The target is a carboxypeptidase regulatory-like domain-containing protein from Sphingobacterium.

Target sequence: MKKLVTLITFCLMYLFSFAQGNVEVKGKVTDENGQAIAKAEVVINNTTHTLTTNEKGEFSINLPEGKYVIKVSKLAYGTKRVVLEVVSDTQVDVSLEKIKRSKTSRA

Starting antibody Fv, numbered sequentially along each chain: VH: EVKLQESGGGLVQPGGSLKLSCATSGFTFSTSNMYWVRQTPEKRLEWVAYIYSKGNFTYYPDTVKGRFTISRDNAKNTLYLQMSRLKSEDTAMYYCARDNEDIGIDYWGQGTTVTVSS VL: DIVLTQSPSSLSASLGDTITITCHASQNIRYFLSWYQQKPGNIPKLLIYKAILLHTGVPSRFSGSGSGTGFTLTISSLQPEDIATYYCQQEIQDSVTFGGGTKLEIK

In silico complex, binder last:
């Protein structure tokens, strides 16, 4: 009796803890022409979360409320860091530009 | 041209403090993230601080967290490293370095030497 | 922390040789790896970023390969000016780490 009640209580506390404070963060990654970038790397600082975008350039993750930096990059493209305050339903859109051979040209 | 010039190094006793500066020119400092990286006498490279262009985020390895503070003055194009409670293992050449968002660390200063010795 | 283990720690080779230097990451770092060259008495210089991309002005005899946990720097047609210590560096998060270095000498 006590062991079963303790196990049920632990499971409920575990489930309740897992669900609390998490907010859905959605994002989309595009190139400079607005075209979706698939398989872009999405790295969220101060977490173990590393994601890739789908064929539509989209990603989604559940995060606790808080302040984050999201690093988005793709091979042969630039990297963007986005500072994000996660408090409720959050949408983040990122545009990457292809790496240029010279950045001093016509600057 | 990109130029990074560190200063403020010297000899200090254990437990002492130093403030390093890095004067920058030849790029838009206010939009660049910056590193402090040190090289030990054994030639190992160690990151010691990172700061975002607006100064709103700073990061440190555990080896210096709580003892070192990175800061910047975007009006003066200058990066700083405040070091306190210095230890002998903090002896190194200290570089400031520019983080190019597309590439990574692409420019290093000439360095300033910090020696912590009793 | 993510540990980078370089191999070998030192290397002696002849002019014109092709040599390889490896870097092993303790965790999957995708392609977030850079290679630096430090000639005696000089500051480090970026060679390769995102594992495979040559930085501007770097000779094409330098090449990088790998992803995940295993990475290689290759120097073909070894020249006298290639005497240096080579470092790998990861940047998957804003917290970077460096390999221990590989000292290259010409015999």
């Amino acid at each position: 009796m006590k062991k079963l009640v303790t196990l049920i209580t632990f499971c409920l506390m575990y489930l309740f803890s897992f669900a609390q404070g998490n907010v859905e963060v959605k994002g989309k990654v595009t190139d400079e022409n607005g075209q979706a970038i698939a398989k872009a790397e999405v790295v969220i600082n101060n977490t173990t979360h590393t994601l890739t975008t789908n064929e539509k350039g989209e990603f989604s993750i559940n995060l606790p409320e808080g302040k984050y930096v999201i690093k988005v990059s793709k091979l042969a493209y630039g990297t963007k860091r986005v500072v994000l305050e996660v408090v409720s339903d959050t949408q983040v859109d990122v545009s990457l530009e292809k790496i240029k051979r010279s950045k001093t040209s016509r600057a | 041209e990109v130029k990074l010039q560190e200063s403020g190094g010297g000899l200090v006793q254990p437990g002492g403090s130093l403030k390093l500066s890095c004067a920058t020119s030849g790029f838009t400092f206010s939009t660049s993230n910056m590193y402090w990286v040190r090289q030990t006498p054994e030639k190992r490279l160690e990151w010691v601080a990172y700061i975002y262009s607006k100064g709103n985020f700073t990061y440190y390895p555990d080896t210096v967290k709580g003892r070192f503070t990175i800061s910047r003055d975007n009006a003066k194009n200058t990066l700083y490293l405040q070091m306190s409670r210095l230890k002998s293992e903090d002896t190194a050449m200290y570089y400031c370095a520019r983080d190019n968002e597309d590439i990574g660390i692409d420019y290093w200063g000439q360095g300033t030497t910090v020696t912590v010795s009793s | 922390d993510i540990v980078l283990t370089q191999s070998p720690s030192s290397l002696s080779a002849s002019l014109g040789d092709t040599i390889t230097i490896t870097c092993h990451a303790s965790q999957n770092i995708r392609y977030f790896l850079s290679w630096y060259q430090q000639k005696p008495g000089n500051i480090p210089k970026l060679l390769i970023y995102k594992a495979i991309l040559l930085h501007t002005g770097v000779p094409s005899r330098f090449s990088g390969s790998g992803s995940g946990t295993g990475f290689t720097l290759t120097i073909s047609s070894l020249q006298p000016e290639d005497i240096a210590t080579y470092y790998c560096q990861q940047e998957i998060q804003d917290s970077v780490t460096f390999g221990g270095g590989t000292k290259l000498e010409i015999k």

All structures and binding outcomes here are computed, and none has been measured.

## Variant 1: VH Phe57

The binder is changed by mutating VH phenylalanine 57 to tyrosine, and predicted binding is impaired. In CDR-H2, Phe57 rests against target Lys67, Val69 and Val83, whereas tyrosine keeps only Val83. The added hydroxyl finds no steady partner and may shift the ring off this largely nonpolar patch.

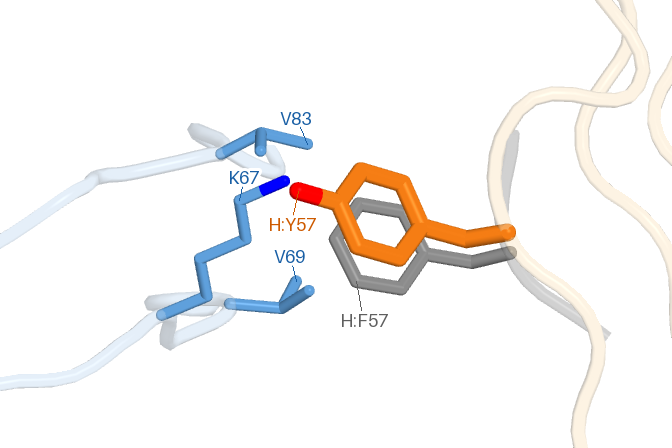
VH phenylalanine 57 to tyrosine, with the old side chain in gray, the new one in orange, and target Lys67, Val69 and Val83 in blue. In every panel, a dashed line is a polar contact in that particular model; the text goes by what most predictions agree on, which may be fewer bonds.

## Variant 2: VH Tyr59

Mutate VH tyrosine 59 to asparagine and you get a predicted decline in binding. Tyr59, in CDR-H2, hydrogen-bonds to target Asn45, but asparagine, probably too short to reach, makes no lasting contact. New links from VH Asn56 to target Lys67 and from VL Glu91 to target Arg81 do not compensate.

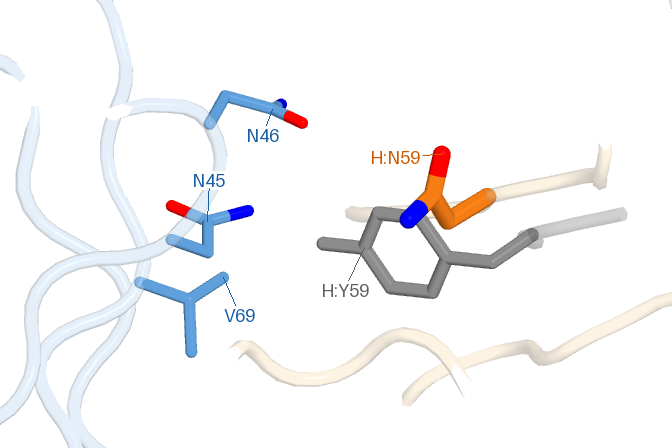
VH tyrosine 59 to asparagine, with target Asn45, Asn46 and Val69.

## Variant 3: VL Phe32

Mutating VL phenylalanine 32 to leucine is expected to lower binding sharply. Phe32, in CDR-L1, lies against target Glu41, Val43, Lys71 and Ser73. With leucine, the complex cannot be modelled reliably. This suggests that the site needs a broad, flat ring and that hydrophobicity alone is insufficient.

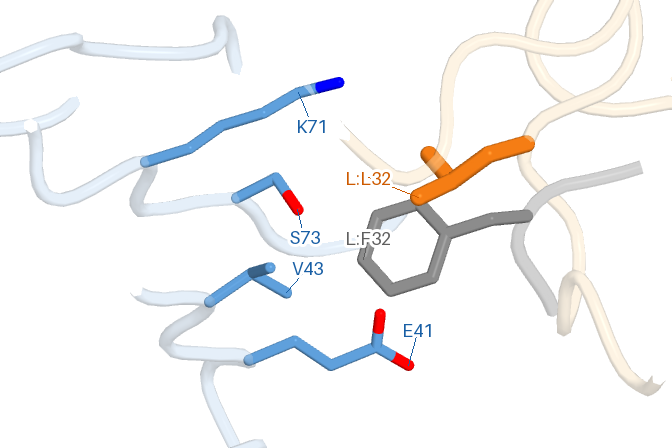
VL phenylalanine 32 to leucine, with target Glu41, Val43, Lys71 and Ser73.

## Variant 4: VL Phe32

The mutation is VL phenylalanine 32 to tyrosine, and a severe impairment of predicted binding follows. The ring is retained, yet the binder's placement is again uncertain, so no new contacts can be assigned. Together with the leucine result, this hints at a snug site that suits phenylalanine and cannot accommodate an extra hydroxyl.

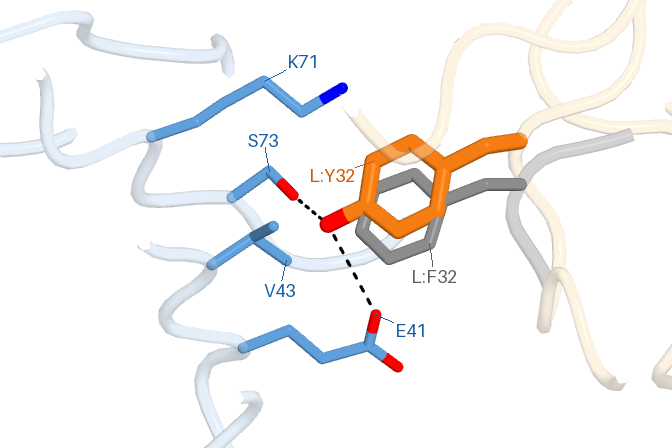
VL phenylalanine 32 to tyrosine, with target Glu41, Val43, Lys71 and Ser73.

## Variant 5: VH Tyr52

Change VH tyrosine 52 to arginine and the result is a steep decline in predicted binding. Tyr52, in CDR-H2, packs against target Val69, Arg81 and Val83, while the arginine variant has no dependable bound arrangement. A likely cause is that it removes a ring from the valines and brings a positive charge close to Arg81.

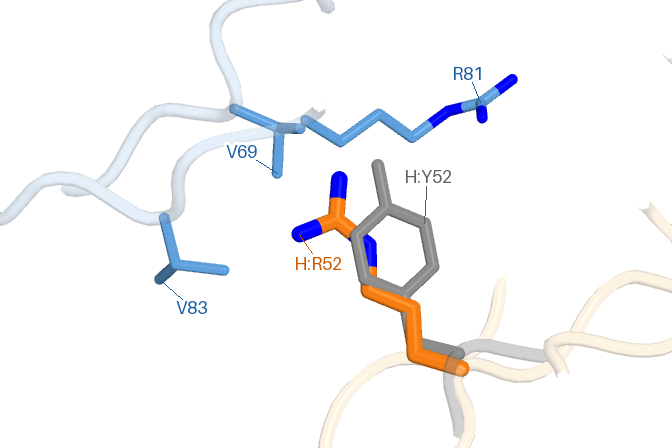
VH tyrosine 52 to arginine, laid onto the baseline's pose, with target Val69, Arg81 and Val83.

## Variant 6: VL Gln93

Mutating VL glutamine 93 to phenylalanine is predicted to raise binding. Gln93, in CDR-L3, only grazes target Val43 through Thr47 and Lys71. Phenylalanine settles against target Val43, Thr48 and Thr50, whose methyl groups plausibly suit a nonpolar ring.

Elsewhere, VL Tyr31 gains packing and VL Lys50 a hydrogen bond with target Ser73, and VL Glu91 forms a salt bridge with target Lys71. This variant becomes the baseline.

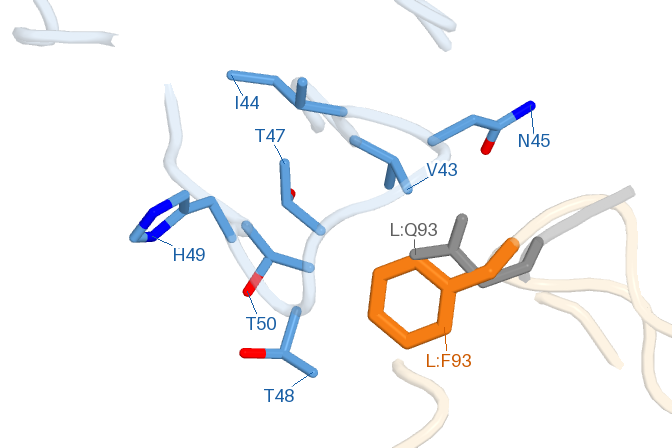
VL glutamine 93 to phenylalanine, with target Val43, Ile44, Asn45, Thr47, Thr48, His49 and Thr50.

## Variant 7: VL Phe93

The binder is changed by mutating VL phenylalanine 93 to glycine, which greatly impairs predicted binding. The ring's packing disappears, leaving only a faint touch on target Val43 and Asn45. VL Lys50 loses its bond to target Ser73, and target Lys71 loses both its salt bridge with VL Glu91 and its bond to the VL Ile92 backbone. Glycine probably loosens the loop as well as vacating the surface.

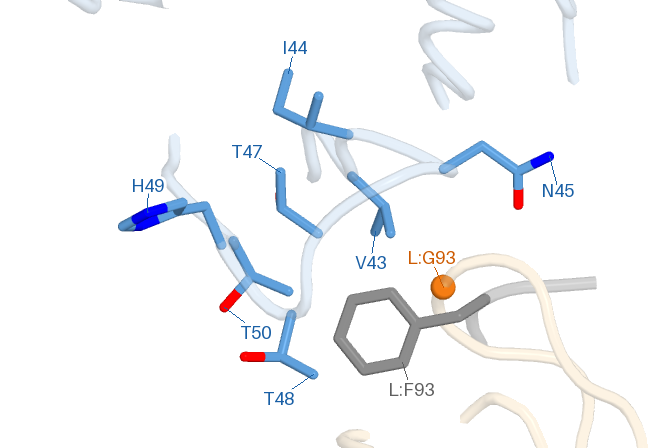
VL phenylalanine 93 to glycine, with target Val43, Ile44, Asn45, Thr47, Thr48, His49 and Thr50.

## Variant 8: VH Asp102

Mutate VH aspartate 102 to lysine and you get a decline in computed binding. Asp102, in CDR-H3, packs against target Gly78 and hydrogen-bonds to the backbone of Thr79. Lysine touches Gly78 and Ile99 but loses that bond, and VH Glu101 stops packing against target Thr79 and Lys80. A long, positive side chain seems a poor substitute for a short hydrogen-bond acceptor.

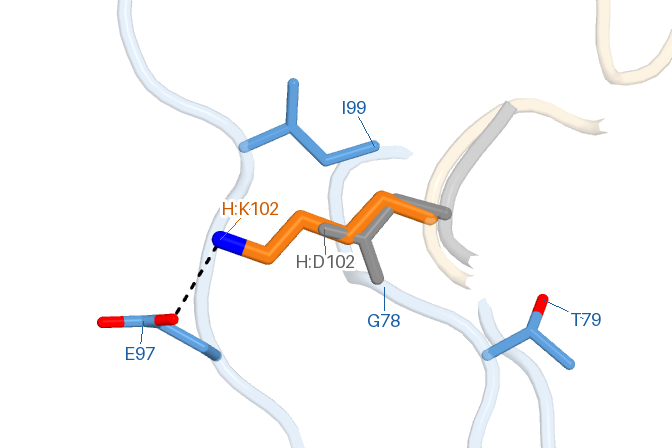
VH aspartate 102 to lysine, with target Gly78, Thr79, Glu97 and Ile99.

## Variant 9: VL Tyr31

Mutating VL tyrosine 31 to phenylalanine raises predicted binding. Tyr31, in CDR-L1, packs against target Glu41, Ser73, Lys74 and Leu75, and hydrogen-bonds to the Ser73 side chain and the backbones of Ser73 and Lys74. Phenylalanine keeps the packing without those bonds, and VH Glu101 loses contact with target Lys80.

The contacts alone do not explain the gain. Possibly the hydroxyl's bonds fail to repay the cost of taking it out of water. This variant is the new baseline.

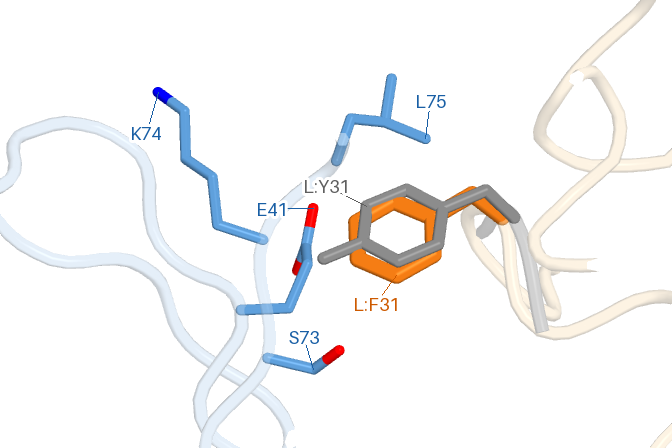
VL tyrosine 31 to phenylalanine, with target Glu41, Ser73, Lys74 and Leu75.

## Variant 10: VL Asp94

The mutation is VL aspartate 94 to tryptophan, and what follows is impaired binding in the prediction. Asp94, in CDR-L3, touches and hydrogen-bonds to target Asn45 and forms salt bridges with Lys71 and Arg81. Tryptophan offers only packing against Asn45 and Val69, while VH Glu101 regains target Lys80. A bulky ring appears ill suited to these polar surroundings.

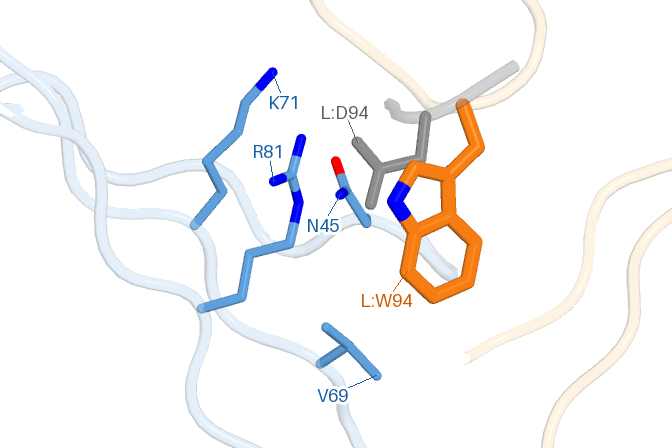
VL aspartate 94 to tryptophan, with target Asn45, Val69, Lys71 and Arg81.

## Variant 11: VH Tyr52

Change VH tyrosine 52 to alanine and predicted binding declines. Alanine holds none of the ring's contacts with target Val69, Arg81 and Val83, presumably because a methyl group cannot reach them. New packing of VH Asn56 against target Val83 and of VH Glu101 against target Lys80 does not make up the difference.

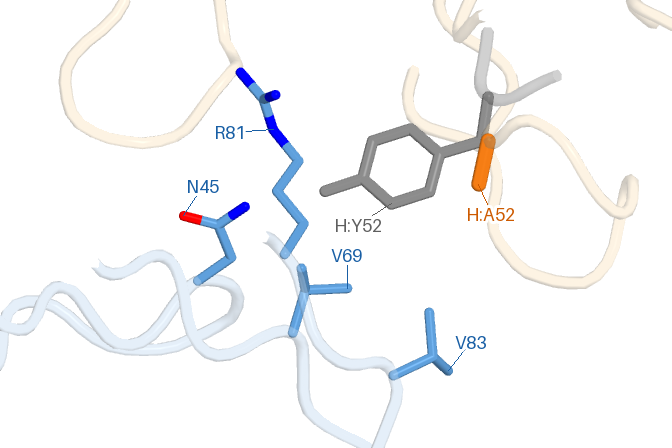
VH tyrosine 52 to alanine, with target Asn45, Val69, Arg81 and Val83.

## Variant 12: VH Gly55 and VL Asp94

Mutating VH glycine 55 to tyrosine together with VL aspartate 94 to glutamine is expected to raise binding. In CDR-H2, Gly55 has no stable contact, whereas tyrosine packs against the hydrophobic target residues Val83 and Leu84. VL Gln94 gives up the salt bridges to target Lys71 and Arg81, but keeps a hydrogen bond to Asn45 and adds a backbone-to-backbone bond with it.

VH Tyr50 now hydrogen-bonds to target Arg81, VH Tyr59 bonds to target Asn46, and VH Lys54 touches target Val83, while VH Asp102 leaves target Gly78. Neither mutation is tested alone, so the gain belongs to the pair. Both enter the baseline.

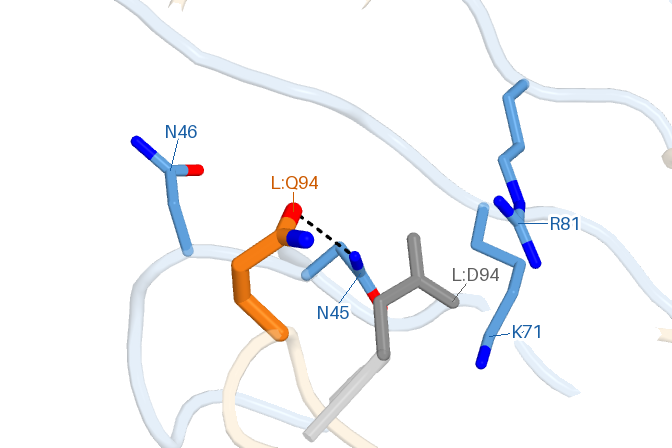
VL aspartate 94 to glutamine, with target Asn45, Asn46, Lys71 and Arg81.

## Variant 13: VH Tyr52

The binder is changed by mutating VH tyrosine 52 to tryptophan, and modelled binding is impaired. In this baseline, Tyr52 hydrogen-bonds to target Asn45 and packs against Val69 and Val83. Tryptophan keeps the valines and adds Arg81, but loses the bond.

Its neighbors VH Tyr50, Lys54 and Tyr55 lose their contacts with target Arg81, Val83 and Leu84, respectively, suggesting that the larger ring crowds the loop. VH Asp102 regains target Gly78 and VL Glu91 bridges to target Lys71, without offsetting the losses.

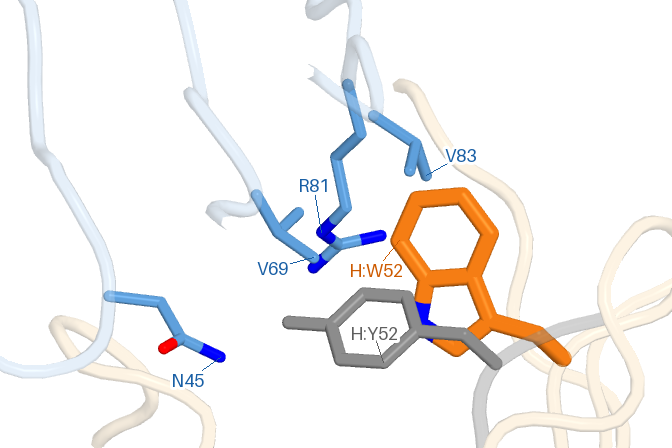
VH tyrosine 52 to tryptophan, with target Asn45, Val69, Arg81 and Val83.

## Variant 14: VH Glu101

Mutate VH glutamate 101 to glutamine and you get little shift in predicted binding. In CDR-H3, both residues pack against target Thr79 and Lys80 and hydrogen-bond to the Arg81 backbone, and only the packing against Arg81 is lost. Shape and hydrogen bonding seem to matter more here than charge. The baseline keeps glutamate.

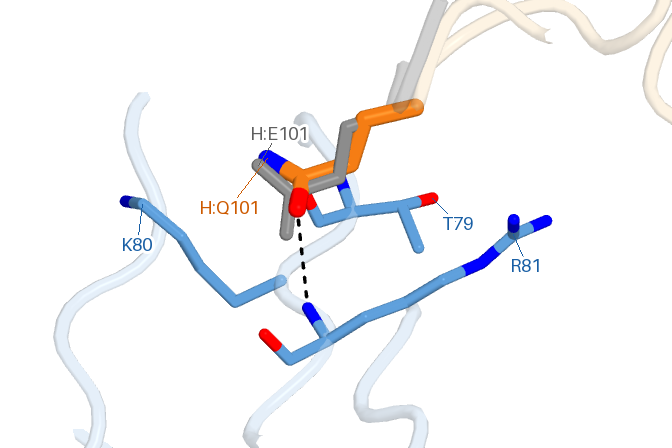
VH glutamate 101 to glutamine, with target Thr79, Lys80 and Arg81.

## Variant 15: VH Asp102

Mutating VH aspartate 102 to asparagine is predicted to leave binding essentially intact. Asparagine preserves the hydrogen bond to the target Thr79 backbone, and VL Ile52 gains a backbone bond with target Ser105. Read alongside the lysine variant, this suggests that a short acceptor suffices, charged or not. The baseline keeps aspartate.

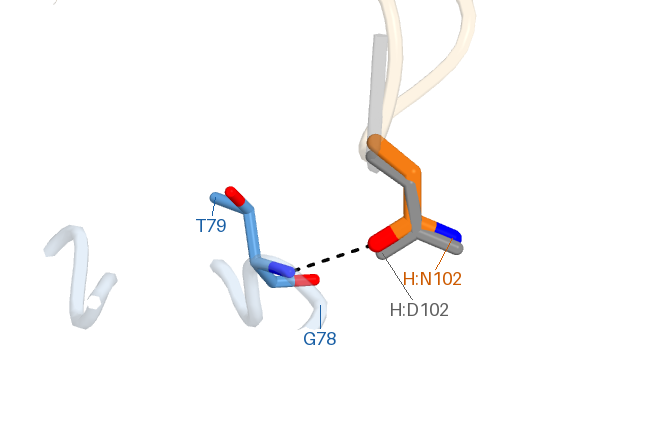
VH aspartate 102 to asparagine, with target Gly78 and Thr79.

## The resulting design

Variant 12 is the best overall, with a confidently modelled interface and far better predicted binding than the start. It carries VH glycine 55 to tyrosine, VL tyrosine 31 to phenylalanine, VL glutamine 93 to phenylalanine and VL aspartate 94 to glutamine.

Final sequence: VH: EVKLQESGGGLVQPGGSLKLSCATSGFTFSTSNMYWVRQTPEKRLEWVAYIYSKYNFTYYPDTVKGRFTISRDNAKNTLYLQMSRLKSEDTAMYYCARDNEDIGIDYWGQGTTVTVSS VL: DIVLTQSPSSLSASLGDTITITCHASQNIRFFLSWYQQKPGNIPKLLIYKAILLHTGVPSRFSGSGSGTGFTLTISSLQPEDIATYYCQQEIFQSVTFGGGTKLEIK

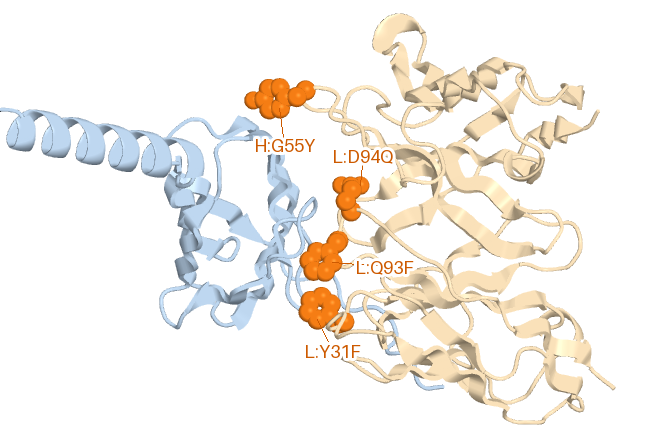
The final complex, with the target in pale blue, the binder in pale orange and side chains that differ from the start as orange spheres.

## What the target wants

The predictions favor well-fitted aromatic rings. In VL, that means Phe31 against target Ser73 to Leu75, Phe32 against target Glu41, Val43, Lys71 and Ser73, and Phe93 against target Val43 and the nearby threonines. In VH, Tyr52 and Phe57 cover the patch around target Val83. VH Tyr55 extends that cover and VL Gln94 bonds to target Asn45, though these two are supported only as a pair.

Among polar contacts, the predictions favor tyrosine's reach at VH 59 and an acid or its amide at VH 101 and 102, facing the target backbone. Salt bridges from VH Asp99 to target Arg81 and VL Arg30 to target Glu41 appear in both the starting and final designs, but are untested.

The predictions disfavor a hydroxyl on the rings at VL 31, VL 32 and VH 57, smaller side chains at VL 32, VL 93, VH 52 and VH 59, tryptophan at VH 52 or VL 94, and positive residues at VH 52 or VH 102.